Q: The target is the ferredoxin subunit of a non-heme iron oxygenase from Pseudomonadota: MVETAVLCPVADIPEGEIRAEFLPNGTVIALYKVDGDIYATEDTCTHGAASLSEDGTLKGKVVECSWHNGCFDITTGEACASPCSEALRTYPVKIVGGIINVEYEGS

The starting binder is a nanobody, numbered sequentially: DVQLVESGGGLVQPGGSLRLSCAASGRTLSSILMGWFRQAPGKEREFVVAILRRGTARDAVSLEGRFTISRDNAKNTVYLQINSLRPEDTAVYYCASSSLRSSRNYIPEDTYDYWGQGTLVTVSS

A: Every structure and binding outcome here is a computed prediction, not an experimental measurement.

Q: What do R53S, L100R and Y106L do to binding? The binder's Arg53 forms a salt bridge with target Glu54, Leu100 rests on target Val28, and Tyr106 lies along target Phe22 and Gly26 to Val28.

A: Predicted binding holds steady, so the start remains the working design. Ser53 hydrogen-bonds to Glu54, and Arg100 only brushes target Ala49. Leu106 keeps Phe22, Val28 and a backbone hydrogen bond to Gly26. New salt bridges from the binder's Arg54 and Arg101 to Glu54 may offset contacts lost elsewhere.

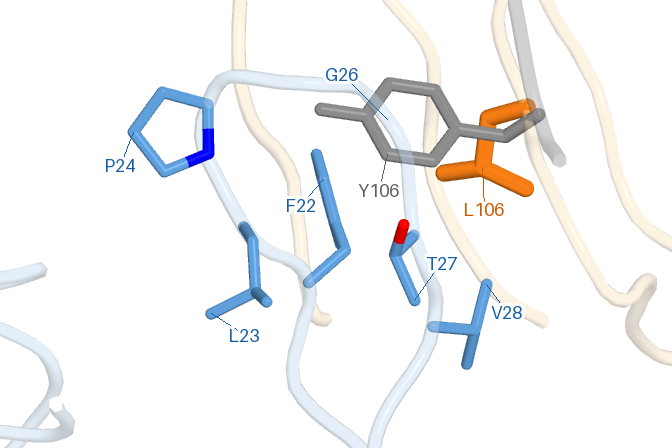
Y106L near target Phe22, Gly26 and Val28, with the old side chain gray, the new one orange and target residues blue. Here and below, any dashes link polar atoms that lie close in one sampled model; the description keeps to bonds found in a majority of the models.

Q: Tell me whether R54S with Y106R gains or loses affinity. Arg54 pairs with target Glu17, and Tyr106 also hydrogen-bonds to the backbone of target Leu23.

A: It loses much of its predicted affinity, with no reliable binding position. Removing a salt bridge and putting a charge against a largely nonpolar patch could each contribute.

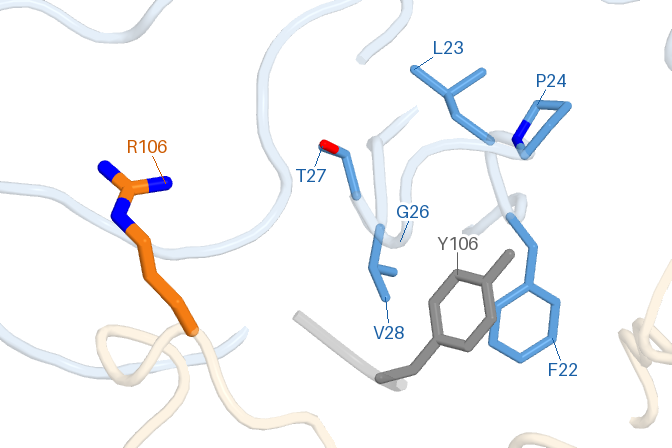
Y106R overlaid on the earlier pose, near target Phe22, Leu23 and Val28.

Q: Should I worry about R54L with R101K? Arg54 has that Glu17 bridge, while Arg101 touches target Ala49 and pairs with target Asp55.

A: Yes, binding is predicted to worsen, and the placement is uncertain. Lysine keeps its position positive, so the charge lost at binder position 54 is the likelier cause.

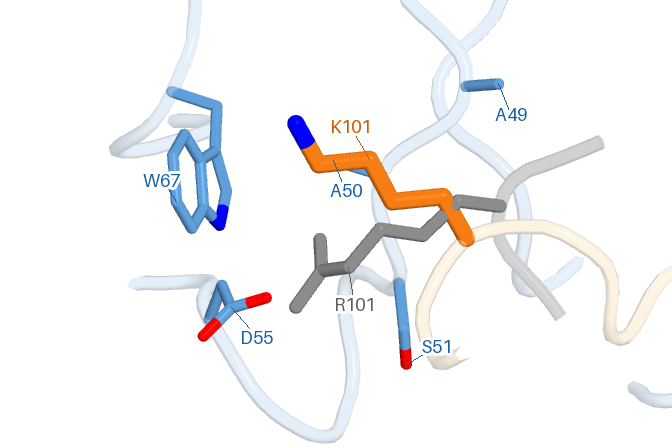
R101K near target Ala49, Asp55 and Trp67.

Q: Hypothetically, would T56I with N105D leave this nanobody a stronger or a weaker binder? Thr56 sits against target Phe22, and Asn105 touches target Gly26 and hydrogen-bonds to the backbone of target Asn25.

A: Far weaker in the prediction, with no dependable pose. Isoleucine lacks threonine's hydroxyl, and aspartate cannot donate a hydrogen bond as asparagine can. Either loss might matter.

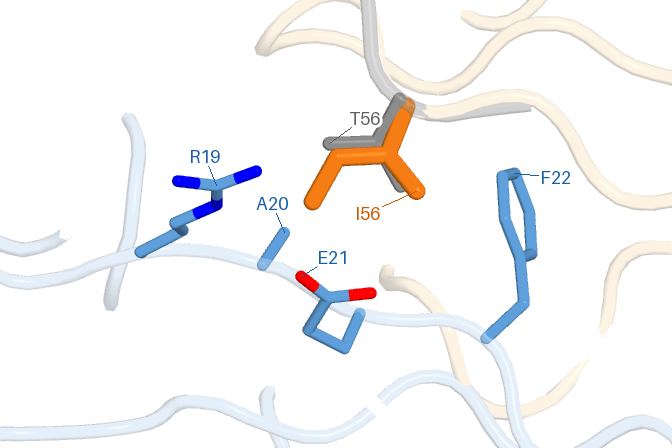
T56I overlaid on the earlier pose, near target Ala20, Glu21 and Phe22.

Q: What do I51F and S102P do? The binder's Ile51 only grazes target Phe22, and Ser102 grazes target Ala49.

A: They sharply weaken predicted binding, leaving the arrangement unresolved. Such faint contacts don't explain it; a bulky ring or rigid proline may distort the binder's loops.

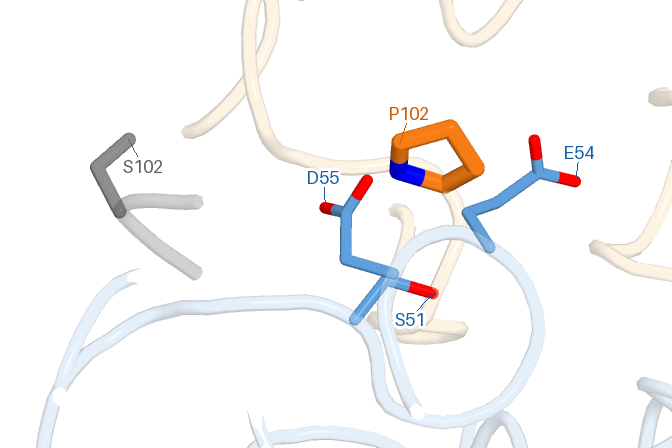
S102P overlaid on the earlier pose, near target Ser51, Glu54 and Asp55.

Q: Does the mutant with I32Y, R54K and I107L gain or lose affinity? Ile32 touches target Glu54, Arg54 pairs with target Glu17, and Ile107 rests on target Gly26.

A: It gains predicted affinity and becomes the working design. Tyr32 lies against target Ser51 and Glu54 and hydrogen-bonds to target Asp43. Lys54 meets Glu54 and bonds to the backbone of target Ser53, while Leu107 keeps Gly26. The binder's Thr56 gains a bond to target Ala20's backbone, though Asn105 loses its bond to target Asn25. Broader contact around Glu54 plausibly helps, but no edit is isolated.

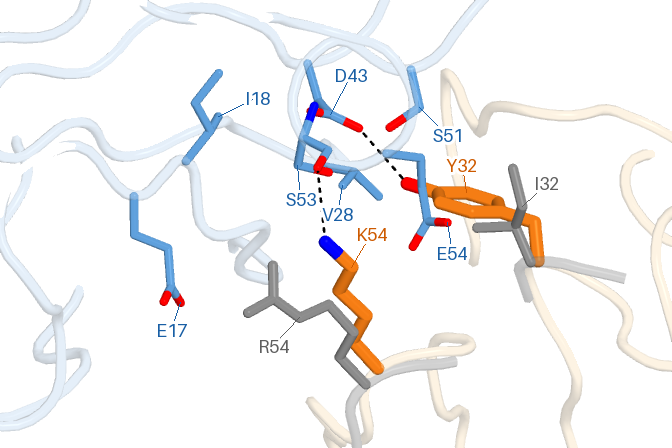
I32Y and R54K near target Glu17, Asp43, Ser53 and Glu54.

Q: Are Y32F and R101A cause for concern? Tyr32 has that Asp43 bond, and Arg101 now pairs with target Asp55 and leans on target Trp67.

A: No, predicted binding stays about level, and the working design stands. Phe32 still covers target Ser51 and Glu54, while Ala101 merely skims Ser51. Both the hydroxyl's bond and the salt bridge seem dispensable here.

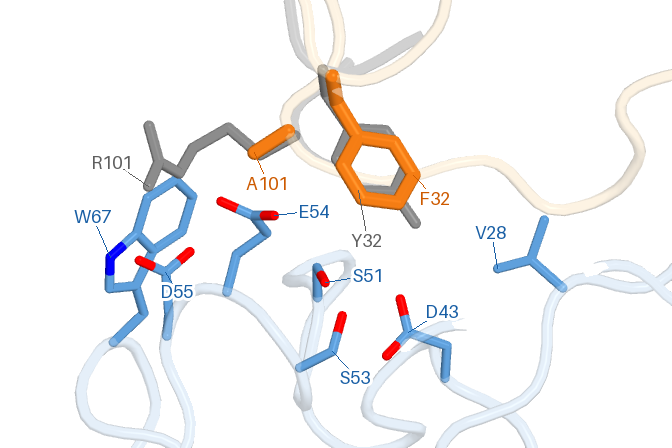
Y32F and R101A near target Asp43, Glu54, Asp55 and Trp67.

Q: Would I51W with S102F help or hurt? Ile51 is at the fringe of target Phe22, and Ser102 now touches target Ala50 and Ser51.

A: They hurt predicted binding badly. Trp51 still hardly reaches Phe22. Phe102 spreads onto target Thr44 and Ala49, but the binder's Tyr32 loses its hold on target Asp43, Ser51 and Glu54. The added bulk may crowd out more useful contacts.

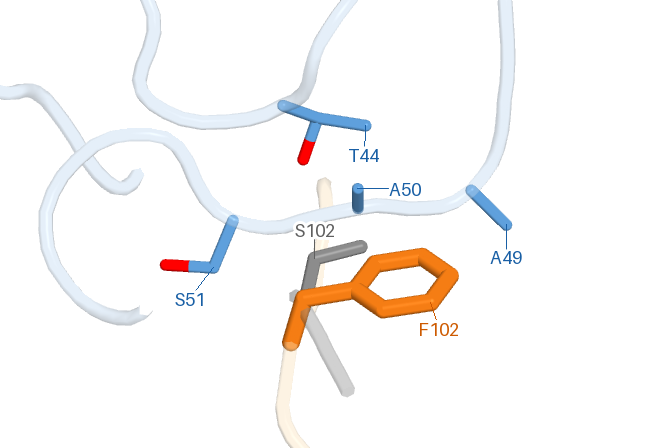
S102F near target Thr44, Ala49, Ala50 and Ser51.

Q: What happens with R104F and E109P? Arg104 rests on target Thr44, and Glu109 has no lasting target contact.

A: Predicted binding strengthens, and both edits enter the working design. Phe104 settles on target Val28, and the binder's Leu100 gains target Thr44, Ala50 and Ser51, although Arg58 loses its bond to target Phe22's backbone. A ring suits nonpolar valine, and Pro109, still clear of the target, might stiffen CDR3. Their shares can't be separated.

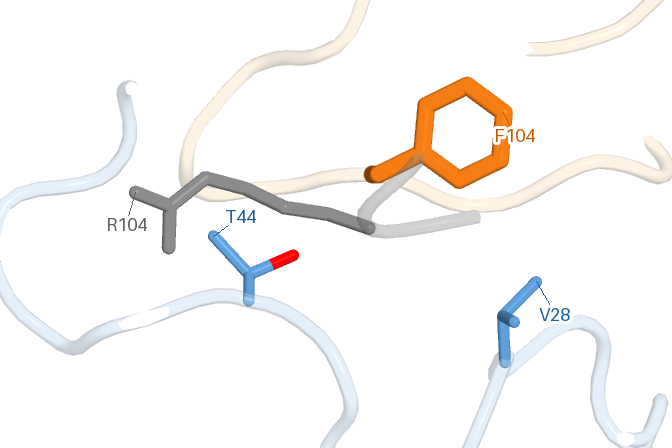
R104F near target Val28 and Thr44.

Q: Do Y32W, L33A and N105L raise or lower affinity? Tyr32 meets target Val28, Asp43, Ser51 and Glu54, Leu33 touches target Phe22, and Asn105 again bonds to target Asn25's backbone.

A: Predicted affinity falls steeply, without a trustworthy pose. Tryptophan may be too large, alanine too short to reach Phe22, and leucine's side chain cannot hydrogen-bond.

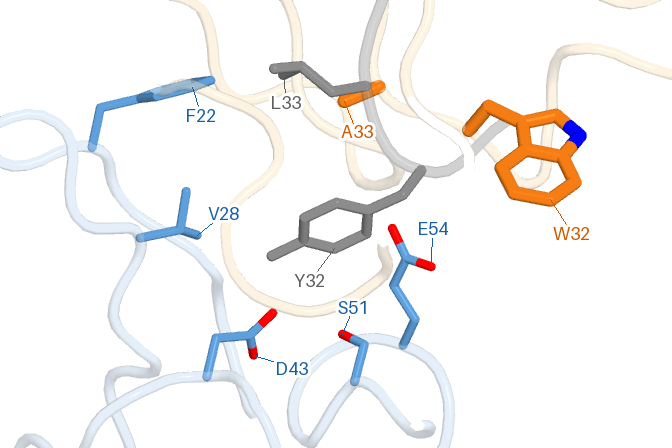
Y32W and L33A overlaid on the earlier pose, near target Phe22, Asp43 and Glu54.

Q: Should A50I, R53K and A57F worry me? The binder's Ala50 touches target Phe22, Ala57 just skims it, and Arg53 forms a salt bridge with target Glu54.

A: Yes, binding is predicted to be much weaker. Ile50 still touches Phe22, Phe57 scarcely does, and Lys53 meets Glu54 without the bridge. The binder's Leu33, Thr56 and Leu100 also lose contacts. The first mutant tolerated serine at 53, so crowding near Phe22 seems the likelier explanation.

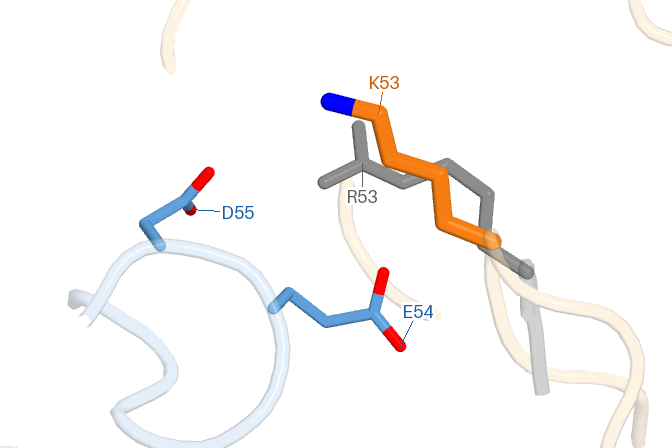
R53K near target Glu54 and Asp55.

Q: Would A57T with L100V be better or worse? Ala57 is at the edge of target Phe22, and Leu100 covers target Thr44, Ala49, Ala50 and Ser51.

A: Much worse by prediction, and no pose is convincing. Both edits introduce branching next to the backbone, but the contacts don't reveal which is responsible.

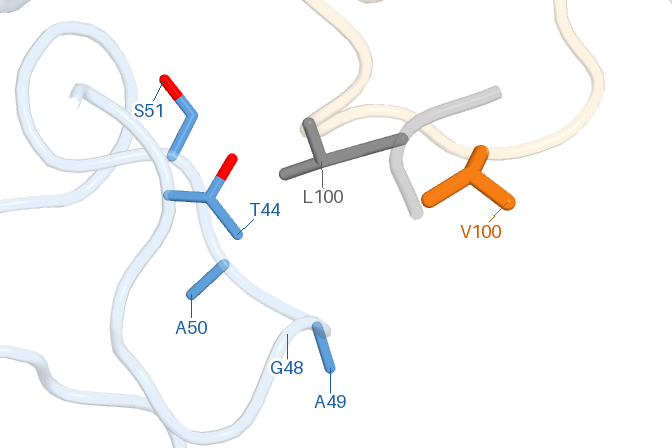
L100V overlaid on the earlier pose, near target Thr44, Ala49, Ala50 and Ser51.

Q: What do T56I, S102V and Y106N do? Thr56 bonds to target Ala20's backbone and touches target Glu21 and Phe22. Ser102 brushes target Thr44, and Tyr106 spans target Phe22, Leu23, Gly26 and Thr27.

A: They greatly weaken modelled binding, and the binder shifts. Ile56 keeps only faint contacts, Val102 has no steady partner, and Asn106 ends up grazing target Glu86. Losing both the threonine's hydrogen bond and the large side chain at 106 may unseat the binder from the Phe22 strand.

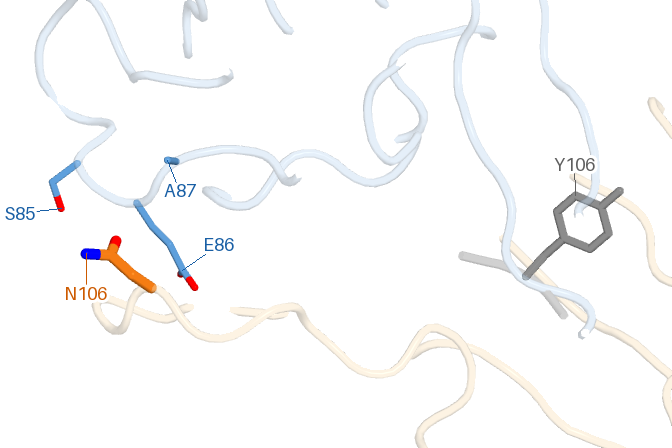
Y106N near target Ser85, Glu86 and Ala87, with the old binder overlaid on the new pose.

Q: Tell me whether L33I with L100V gains or loses affinity. Leu33 touches target Phe22, and Leu100 covers target Thr44 and Ala49 to Ser51.

A: It gains predicted affinity and is now the working design. Ile33 and Val100 keep the same partners, so the contacts don't explain the gain; the fit may simply be snugger. Since L100V appears here too, the earlier drop probably involved A57T, unless Ile33 compensates for the valine.

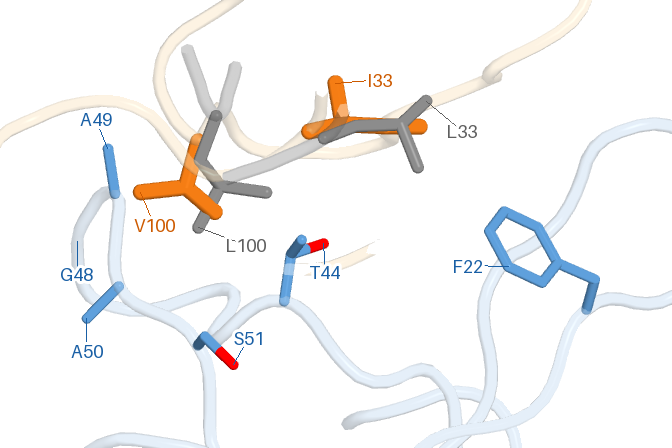
L33I and L100V near target Phe22, Thr44, Ala50 and Ser51.

Q: Are S102L and L107V a risk? Ser102 lightly brushes target Thr44 to Thr46 and Gly48, and Leu107 lies over target Asn25 and Gly26.

A: Yes, predicted binding drops heavily, with no clear placement. Valine may fall short of that turn. Every mutant replacing Ser102 has also fared poorly, suggesting limited room there, though each carried other edits.

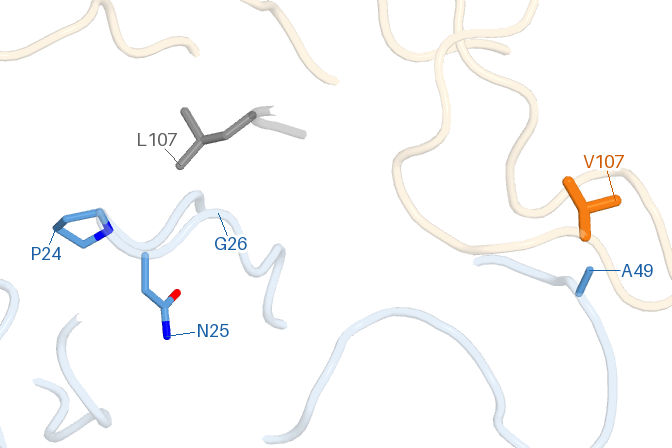
L107V overlaid on the earlier pose, near target Pro24, Asn25 and Gly26.

Q: Would K54L with L107Y improve or worsen binding? Lys54 touches target Glu54 and bonds to target Ser53's backbone, while Leu107 covers target Asn25 and Gly26.

A: The prediction is far worse, and the pose is doubtful. Leucine removes a positive, hydrogen-bonding group beside an acidic surface, echoing the earlier uncharged replacements at 54. Tyrosine may also be too bulky for the turn.

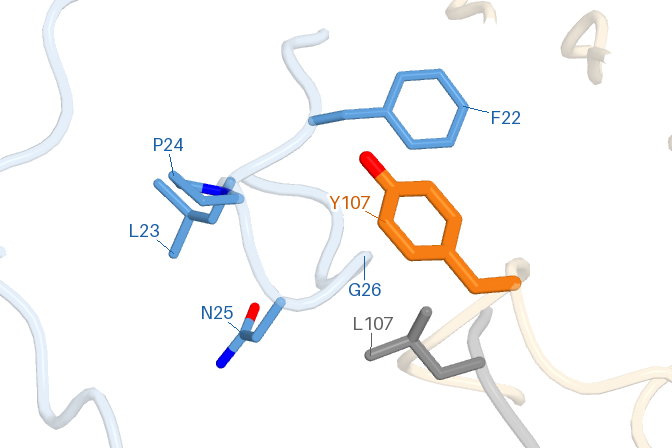
L107Y near target Phe22, Asn25 and Gly26.

Q: What about V100P with N105D? Val100 sits against target Thr44 and Ala49 to Ser51, and Asn105 touches target Gly26 and bonds to target Asn25's backbone.

A: Predicted binding weakens greatly, with no settled arrangement. Proline could bend CDR3 away from its partners, and aspartate again removes a hydrogen-bond donor while adding negative charge near an acidic target.

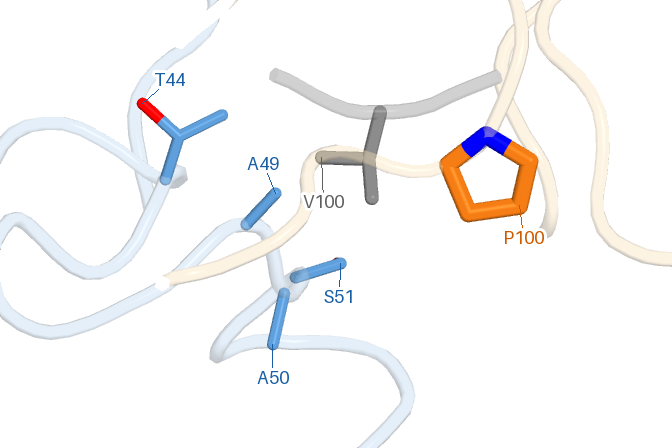
V100P overlaid on the earlier pose, near target Thr44, Ala50 and Ser51.

Q: Do F104P, N105A and Y106A gain or lose affinity? Phe104 rests on target Val28, Asn105 holds target Asn25, and Tyr106 runs along target Phe22, Leu23, Gly26 and Thr27.

A: They lose a great deal of predicted affinity, and no credible pose emerges. Together they strip away the rings and the amide that probably seat CDR3 on this stretch.

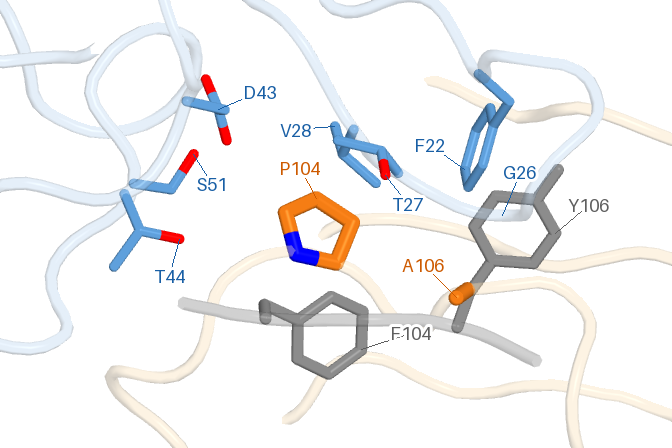
F104P and Y106A near target Phe22, Gly26, Thr27 and Val28.

Q: Which design is best overall?

A: The working design carrying I32Y, L33I, R54K, L100V, R104F, I107L and E109P. It is predicted to bind far better than the start, with a confidently modelled interface: DVQLVESGGGLVQPGGSLRLSCAASGRTLSSYIMGWFRQAPGKEREFVVAILRKGTARDAVSLEGRFTISRDNAKNTVYLQINSLRPEDTAVYYCASSSVRSSFNYLPPDTYDYWGQGTLVTVSS

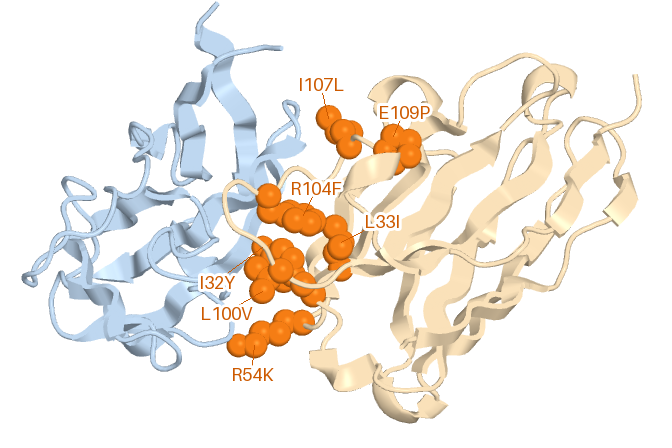
The whole final complex, with the target pale blue, the binder pale orange and side chains that differ from the start as orange spheres.

Q: What does this target want from a binder?

A: The predictions favor surrounding target Phe22 with the binder's Ile33, Ala50, Leu52, Thr56, Arg58 and Tyr106, with Thr56 also bonding to target Ala20's backbone. Binder position 106 seems to need a large, mostly nonpolar side chain: tyrosine, or leucine in one combination. Beside it, Asn105 offers a hydrogen bond and Leu107 a medium aliphatic cover for the target's Asn25–Gly26 turn. Phe104 suits target Val28, and compact Val100 suits target Thr44 and Ala49 to Ser51.

Around target Glu54, they favor tyrosine or phenylalanine at binder position 32 and a positive residue at 54, with Arg53 supplying a salt bridge. Arg101 appears optional.

They disfavor enlarging binder positions 50, 51, 57 and 102, putting proline at 100, 102 or 104, replacing Thr56 or Asn105, and making 106 small or charged. Every mutant combines edits, so these preferences remain inferences.